Substitutions in a minibinder against a Streptococcus equi YopX family protein

The target is a YopX family protein from Streptococcus equi: MNKEFRVWDSLCKEMNLVEIINYEDSKIYPFCKEGFKRIMHFDEAVLMQLAYYDDNVVIYDKDILRDSNSGKLGVVVYSYKHCVWKVITQTKDELLFDWLDCDVVGNAYENPELLKGIW

The starting minibinder: MWVATTADGTRARLRVFRDDDGDIVVELAGPDEPVDPDEISDPALARAVLQRFFSGRPVRSVEPAR

Structure prediction before any mutation:
Amino acid sequence: MNKEFRVWDSLCKEMNLVEIINYEDSKIYPFCKEGFKRIMHFDEAVLMQLAYYDDNVVIYDKDILRDSNSGKLGVVVYSYKHCVWKVITQTKDELLFDWLDCDVVGNAYENPELLKGIW
Amino acid sequence: MWVATTADGTRARLRVFRDDDGDIVVELAGPDEPVDPDEISDPALARAVLQRFFSGRPVRSVEPAR
Repeated sequence: MNKEFRVWDSLCKEMNLVEIINYEDSKIYPFCKEGFKRIMHFDEAVLMQLAYYDDNVVIYDKDILRDSNSGKLGVVVYSYKHCVWKVITQTKDELLFDWLDCDVVGNAYENPELLKGIW
Repeated sequence: MWVATTADGTRARLRVFRDDDGDIVVELAGPDEPVDPDEISDPALARAVLQRFFSGRPVRSVEPAR
């Protein structure tokens, strides 16, 4: 099972794990629901990389986290300038490693309403 | 090739076909893409597949594309 990426399918309004990314023909093959396969093209897909995992939590790009102590929300993004995963909050950018005592409460595509408190 | 319209207004051109493993595949169609001989040609079957593909969103119509 490849868990490195997930993909948002805006046609179906679904988030799926990715089975295959074919760079030669620019196609993405998500793990699909029983009964059929969905083939997506790169220009219709929003790919999201796995940012962190351990036995307790799995965090992807654009996940929305709630800090367990303060209840503060933040969204997971990758900083290309600093080559590091960050959590964007209403007040500042923080390191993902400082947020690992958290709950994943949604993501930017399934829960856009949660972003209103962040950006 | 099929044009599906959902009750909520989504309209898409879709290929519905069986791959070499016998699995049903749904793929967004490009403009001017020709009809593939391997495509599912039965409108009732195409509608059933696309109703499941759109996952609980009523499909208002499924029409052959030209």

All structures and outcomes here are computational predictions for the binding interface, not measurements.

1. Q: Val26Tyr and Leu28Tyr alter strand 3 of the starting binder, which has no reliable placement on the target. Against this first template (the best design so far), is the pair predicted to be affinity-enhancing, affinity-reducing or affinity-neutral? A: Affinity-reducing, so the template stays. The variant cannot be placed reliably either, and no contacts explain the difference.

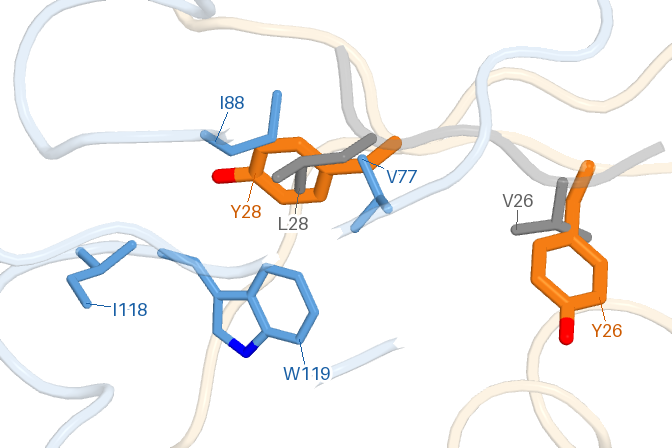
Val26Tyr and Leu28Tyr, with old side chains gray, new ones orange, and target Val77, Ile88, Ile118 and Trp119 blue. In every panel, a dashed line is a polar contact in that particular model; a bond that most other predictions lack is treated as absent in the text.

2. Q: Leu28Val in strand 3 and Arg60Thr in strand 4 replace residues with no dependable contacts. What is the predicted binding verdict? A: Favorable: much stronger binding, and this becomes the template. Binder Val28 touches target Leu11, Met40 and His41, while its backbone hydrogen-bonds to Lys27 and the Ile39 backbone. Thr60 makes no lasting contact. A small, β-branched valine may help strand 3 pair with the target, though neither substitution is tested alone.

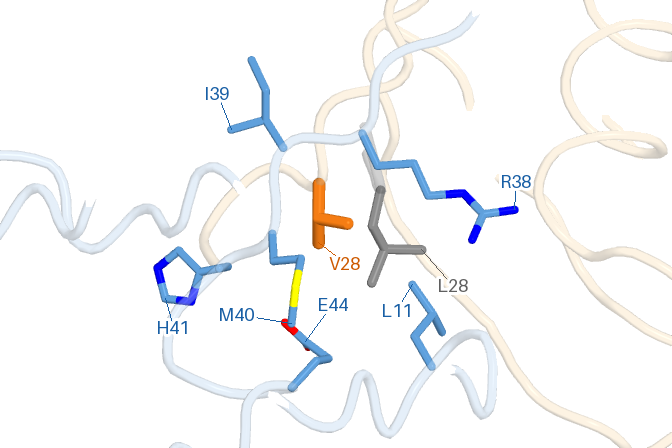
Leu28Val with target Leu11, Ile39, Met40 and His41.

3. Q: Binder loop residue Asp21 forms a salt bridge with target Lys37. In strand 3, Ile24 and Val26 touch target Phe36 and bond to the backbone at Gly35, Lys37 and Ile39. True or false: the Asp21Glu, Ile24Leu, Val26Phe variant is predicted to outperform the template. A: False, it underperforms badly and is dropped. It has no clear docking position, perhaps because replacing both β-branched residues loosens the strand pairing.

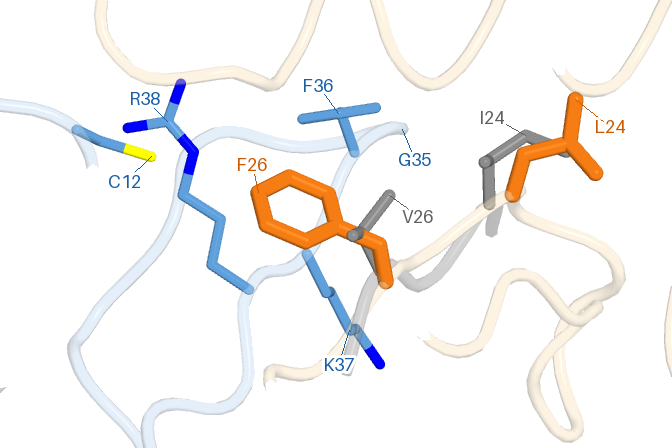
Ile24Leu and Val26Phe with target Gly35, Phe36 and Lys37.

4. Q: Binder Val25, in strand 3, rests against target Lys37 and Ile39. In the following loop, Pro31 grazes target His41 and Asp43, and Glu33 forms a salt bridge with target Lys27. True or false: Val25Asp, Pro31Leu and Glu33Leu are expected to favor binding. A: False; they strongly disfavor it and are discarded. No reliable complex emerges. Aspartate suits strands poorly and leucine cannot form a salt bridge, so either may contribute.

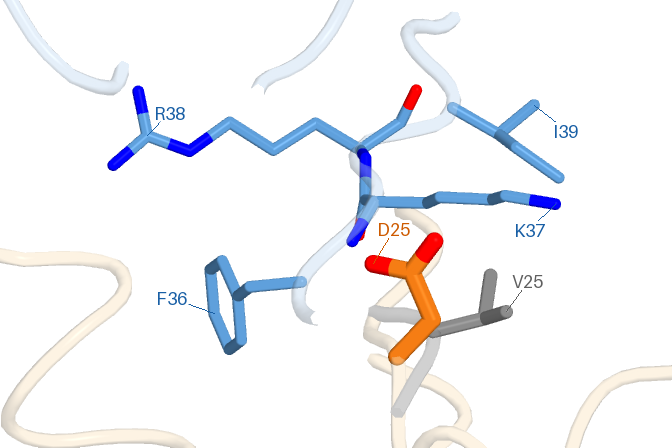
Val25Asp with target Lys37 and Ile39.

5. Q: Binder Phe53, in helix 1, contacts target Leu11, Cys12, Phe36 and Arg38. In the next loop, Gly56 has no steady partner and Arg57 hydrogen-bonds to the target's Leu11 backbone. With Phe53Leu, Gly56Asn and Arg57Asn, does the modelled binder hold on any differently? A: Yes, it holds on better and becomes the template. Leu53 touches target Phe36. Asn56 and Asn57 bond to the backbones of target Lys13 and Leu11 respectively, and binder Asp8 gains a salt bridge with Lys13. Short amides plausibly suit this accessible backbone, though the credit cannot be divided.

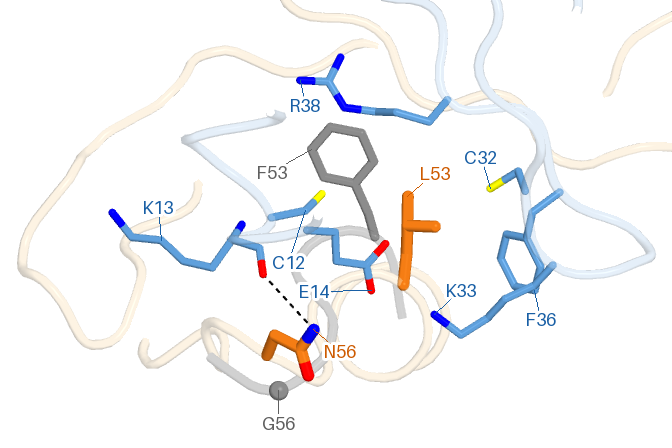
Phe53Leu and Gly56Asn with target Lys13, Glu14, Phe36 and Arg38.

6. Q: In binder strand 3, Asp23 touches target Gly35 and forms a salt bridge with Lys37, while Val25 meets target Lys37 and Ile39. Binder loop residue Asp36 has no steady contact. Are Asp23Ser, Val25Ala and Asp36Ser tolerated without loss of predicted affinity? A: Yes, it even improves, and all three join the template. Ser23 keeps the Gly35 contact, and Ala25 keeps valine's partners. Binder Thr10, Asp19 and Val28 gain contacts with target Leu11, Lys37 and His41 respectively. Smaller side chains may let the sheet settle more comfortably.

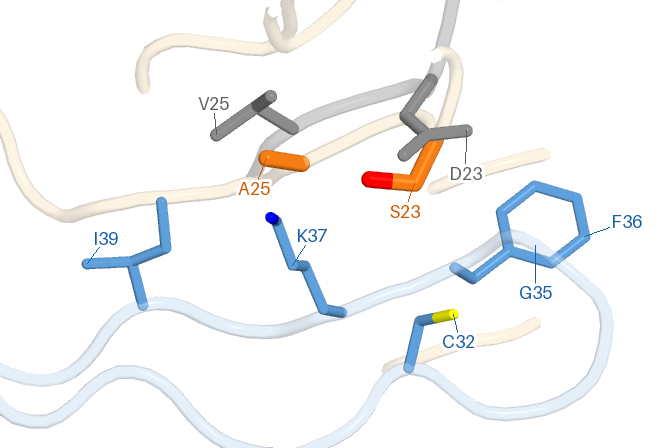
Asp23Ser and Val25Ala with target Gly35, Lys37 and Ile39.

7. Q: In binder strand 3, Val26 pairs with the backbone of target Lys37 and Ile39, and Val28 contacts target His41 and Glu44. Loop residue Asn56 bonds to target Lys13. How would you categorise the predicted effect of Val26Glu, Val28His and Asn56Glu? A: Strongly affinity-reducing; the template stands. The binder's placement becomes uncertain, possibly because polar replacements for the valines destabilise the pairing strand.

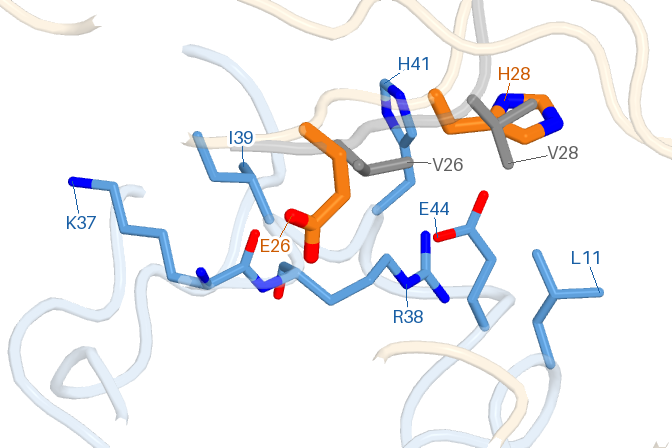
Val26Glu and Val28His with target Lys37, Ile39, His41 and Glu44.

8. Q: Binder Ala25, in strand 3, touches target Lys37 and Ile39. Loop residue Asn57 bonds to target Leu11 and lies against Cys12 and Lys13. What is the computed verdict on Ala25Pro with Asn57Val? A: Unfavorable: much weaker binding, and neither is kept. No trustworthy arrangement remains. Proline probably distorts the strand, and valine cannot supply asparagine's side-chain hydrogen bond.

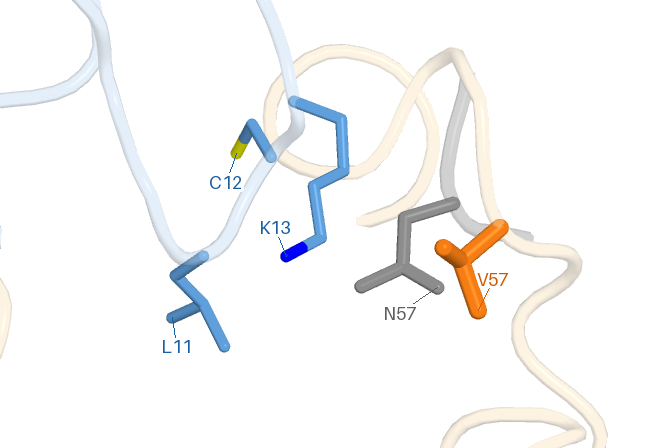
Asn57Val with target Leu11, Cys12 and Lys13.

9. Q: In binder helix 1, Arg52 forms a salt bridge with target Glu34 and touches Phe36, while Phe54 covers target Leu11 and Cys12. True or false: the Arg52Phe, Phe54Pro variant is expected to outperform the template. A: False, it falls far short and is set aside. It no longer docks convincingly. Likely causes include the missing charge, the lost ring at 54 and proline's disruption of the helix.

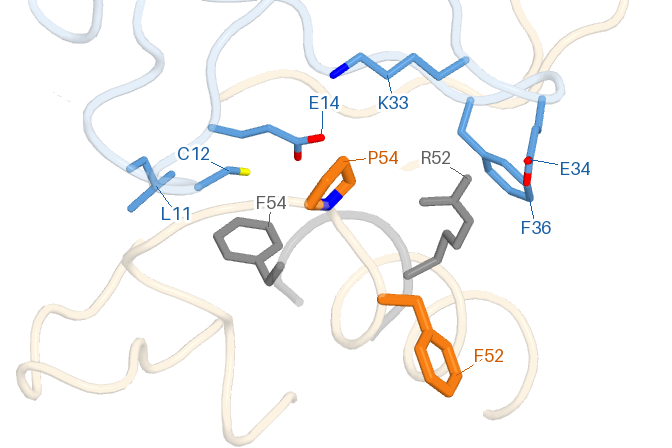
Arg52Phe and Phe54Pro with target Leu11, Cys12, Glu34 and Phe36.

10. Q: Binder Ser23, in strand 3, touches target Gly35, and loop residue Asn57 engages target Leu11 through Lys13. True or false: relative to the template, Ser23Asn with Asn57Pro favors predicted binding. A: False; the pair greatly disfavors it and is dropped. Asn23 reaches target Cys32, but Pro57 has no stable contact, and binder Asp8 loses its salt bridge with target Lys13. Losing the loop's anchor is the likelier cause.

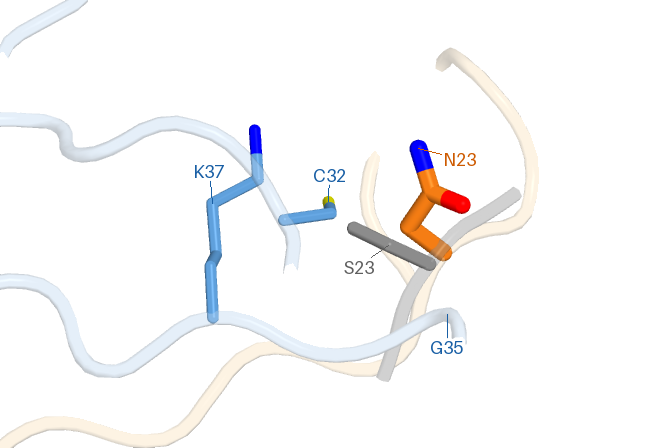
Ser23Asn with target Cys32, Gly35 and Lys37.

11. Q: Binder Ala12 (strand 2) brushes target Leu11, Val26 (strand 3) pairs with target Lys37 and Ile39, and Phe54 (helix 1) covers target Leu11 and Cys12. If we swap in Ala12Gln, Val26Ile and Phe54Gln, does the predicted hold change? A: Yes, it weakens greatly, so the template stays. Gln12 touches Leu11, and Ile26 keeps the pairing while adding target Arg38. Gln54 retains only Cys12, suggesting that a polar amide poorly replaces the ring on this nonpolar patch.

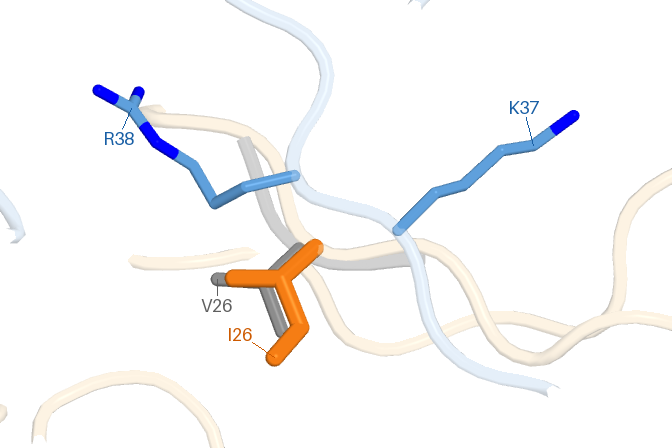
Val26Ile with target Lys37 and Arg38.

12. Q: Binder Ser23 (strand 3) touches target Gly35, Arg52 (helix 1) meets target Glu34 and Phe36, and Asn56 (loop) bonds to target Lys13. Are Ser23Leu, Arg52Lys and Asn56Lys tolerated? A: Yes, with predicted affinity about unchanged, though they are not carried forward. Leu23 contacts target Cys32, Glu34 and Lys37. Lys52 keeps Phe36 but lacks the Glu34 salt bridge, while Lys56 forms one with target Glu14. Gains and losses appear to cancel.

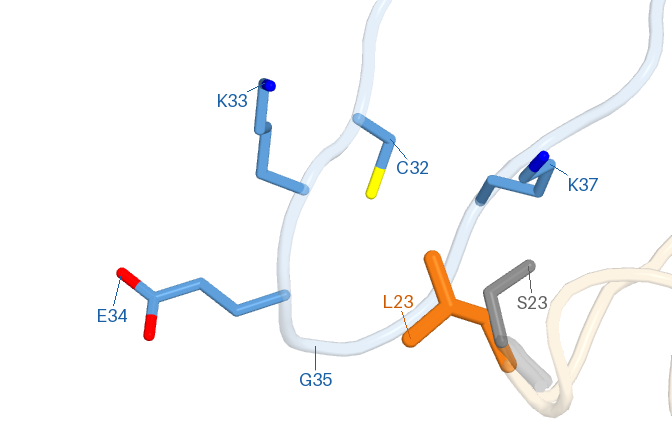
Ser23Leu with target Cys32, Glu34, Gly35 and Lys37.

13. Q: Arg52Lys and Phe54Arg alter helix 1, where Arg52 meets target Glu34 and Phe36, and Phe54 meets target Leu11 and Cys12. Is the pair predicted to enhance affinity, reduce it or leave it alone? A: To reduce it sharply; neither is kept. Lys52 only skims Phe36, and Arg54 trades the nonpolar patch for a salt bridge with target Glu14. Since Lys52 appears in the tie of trial 12, suspicion falls on losing Phe54, although other substitutions may have compensated there.

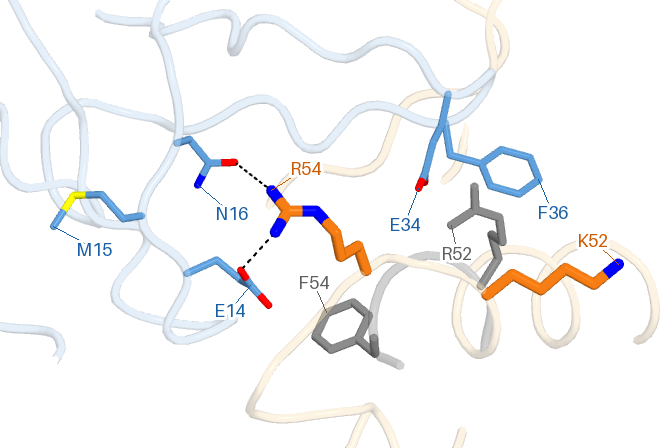
Arg52Lys and Phe54Arg with target Glu14, Glu34 and Phe36.

14. Q: In binder strand 3, Ser23 touches target Gly35, while Ile24 pairs with target Gly35 and Lys37 and leans on Phe36. Loop residue Asn56 bonds to target Lys13. What is the predicted verdict on Ser23Glu, Ile24Pro and Asn56Lys? A: Unfavorable: far weaker binding, leaving the template unchanged. Glu23 makes only glancing contacts, and Lys56 again pairs with target Glu14. Pro24, lacking a backbone NH, keeps only the Lys37 bond. Trial 12 also loses the Gly35 bond, so strand distortion or the missing Phe36 contact may matter more.

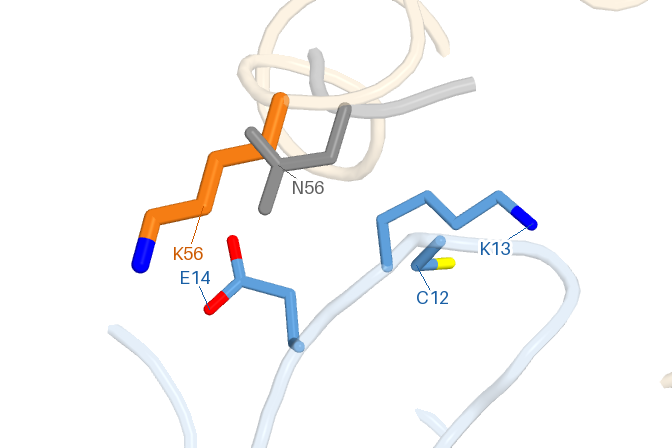
Asn56Lys with target Cys12, Lys13 and Glu14.

15. Q: Binder Leu14 (strand 2) grazes target Leu11, and Glu27 (strand 3) forms a salt bridge with target Lys27 and touches Ile39. True or false: the Leu14Val, Glu27Asp variant is predicted to outperform the template. A: False, it underperforms and is discarded. Asp27 keeps glutamate's partners, but Val14 makes no steady contact, and binder Val28 loses its hydrogen bond to target His41. These small changes do not clearly explain the decline.

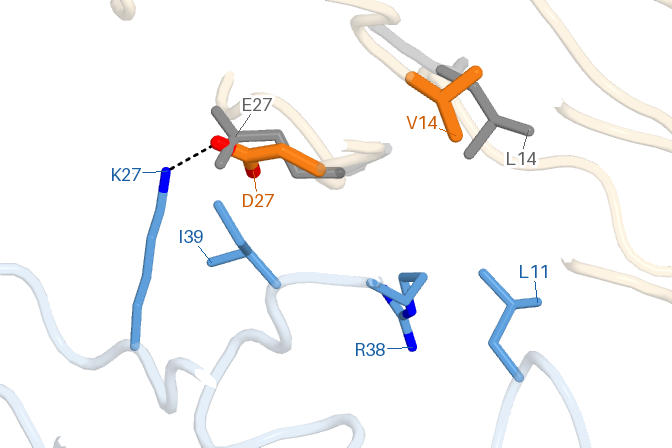
Leu14Val and Glu27Asp with target Leu11, Lys27 and Ile39.

16. Q: In binder strand 3, Val26 pairs with target Lys37 and Ile39, and Val28 meets target His41 and Glu44. Loop residue Asn56 bonds to target Lys13. True or false: Val26Phe, Val28Ile and Asn56Lys favor modelled binding. A: False; they disfavor it and are not kept. The pairing survives, Phe26 adds target Cys12 and Arg38, and Ile28 adds target Leu11. However, Lys56 makes only faint contacts, and binder Arg52 loses its salt bridge with target Glu34. Extra bulk on the strand may nudge the helix aside.

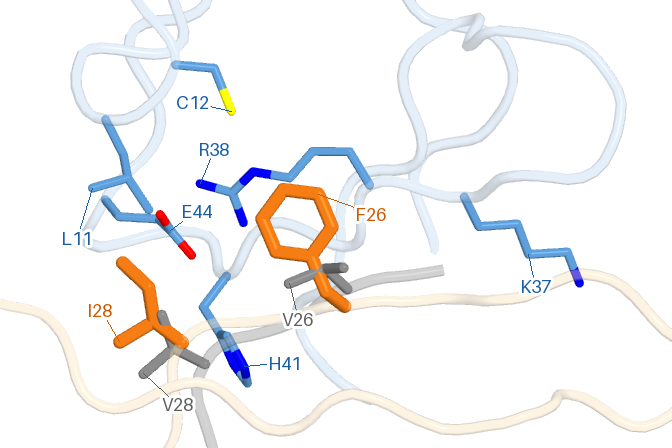
Val26Phe and Val28Ile with target Leu11, Cys12, Arg38 and Glu44.

17. Q: In binder helix 1, Leu53 sits against target Phe36 and Lys37, and Phe54 against target Leu11 and Cys12. With Leu53Tyr and Phe54Val, is the binder expected to hold on any differently? A: Yes, it loses much of its hold, and the template stays. No dependable binding position is found. Tyrosine may crowd its site, while valine may be too short to cover the nonpolar patch.

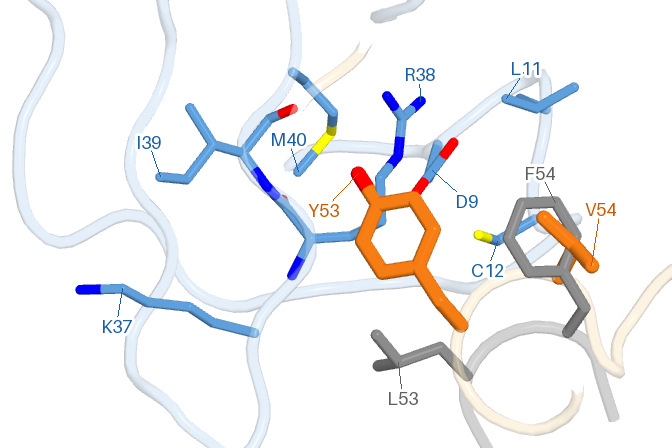
Leu53Tyr and Phe54Val with target Leu11, Cys12, Lys37 and Arg38.

18. Q: Binder Leu53 (helix 1) touches target Phe36 and Lys37, and Asn57 (loop) bonds to the target's Leu11 backbone. Are Leu53Tyr and Asn57Trp tolerated without loss of predicted affinity? A: No, much is lost, and both are dropped. The binder shifts: Tyr53 touches Phe36, Trp57 touches Leu11 without the hydrogen bond, and binder Arg52 leaves target Glu34 and Phe36. The larger rings probably do not fit the original arrangement.

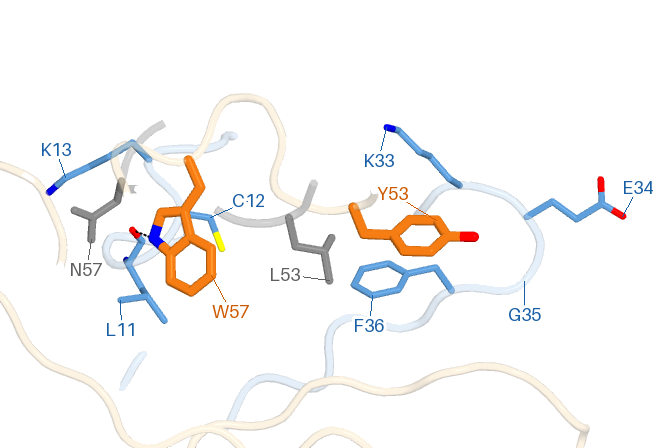
Leu53Tyr and Asn57Trp with target Leu11, Glu34 and Phe36.

19. Q: Binder Asp21 (loop) forms a salt bridge with target Lys37, Ile24 (strand 3) pairs with target Gly35 and Lys37, and Leu53 (helix 1) touches target Phe36 and Lys37. How would you categorise the computed effect of Asp21Trp, Ile24Leu and Leu53Trp? A: Strongly affinity-reducing; none is kept. The variant has no well-defined position. Lost charge pairing, weaker strand preference and crowding by tryptophan are all plausible, and this trial cannot separate them.

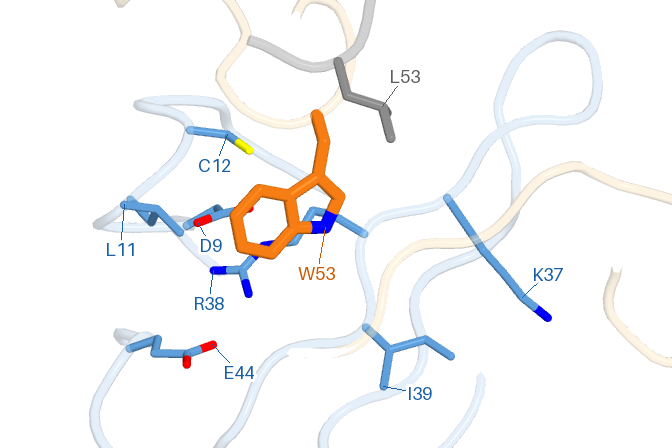
Leu53Trp with target Leu11, Cys12, Lys37 and Arg38.

The best design overall is the template from trial 6: MWVATTADGTRARLRVFRDDDGSIAVEVAGPDEPVSPDEISDPALARAVLQRLFSNNPVTSVEPAR

It carries Asp23Ser, Val25Ala, Leu28Val, Asp36Ser, Phe53Leu, Gly56Asn, Arg57Asn and Arg60Thr. Its interface is confidently modelled, and its predicted binding is far better than the starting design's.

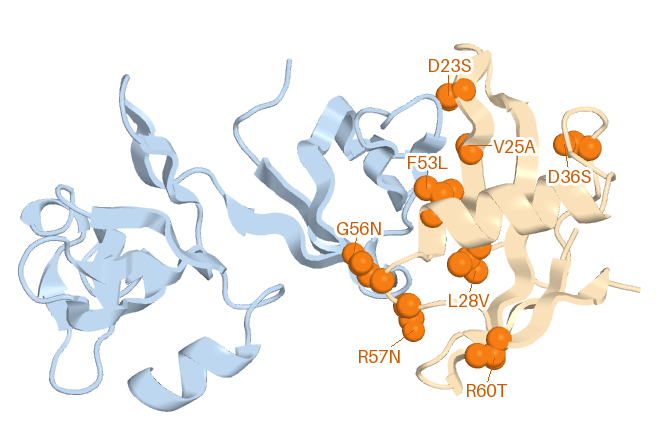
The final complex, with the target pale blue, the binder pale orange and side chains that differ from the start as orange spheres.

The predictions favor a binder whose strand 3 pairs with the target backbone from Gly35 to Ile39. Compact β-branched residues suit binder positions 24, 26 and 28, with alanine at 25, while position 23 appears more permissive. Around this strand they favor complementary charges: binder Asp19 and Asp21 for target Lys37, Glu27 for target Lys27, Asp8 for target Lys13, and Arg52 for target Glu34.

On the binder's helix, they favor Val49, Arg52 and Leu53 against target Phe36, and Phe54 over target Leu11 and Cys12. In the following loop, asparagines at 56 and 57 hydrogen-bond to the target backbone, although lysine at 56 can be accommodated in one combination.

Because the substitutions come in groups, what to avoid is inferred from patterns. The predictions disfavor proline at 24, 25, 54 or 57, polar or aromatic replacements for Val26 and Val28, large rings at 53, and every tested variant that gives up Phe54 or Asn57.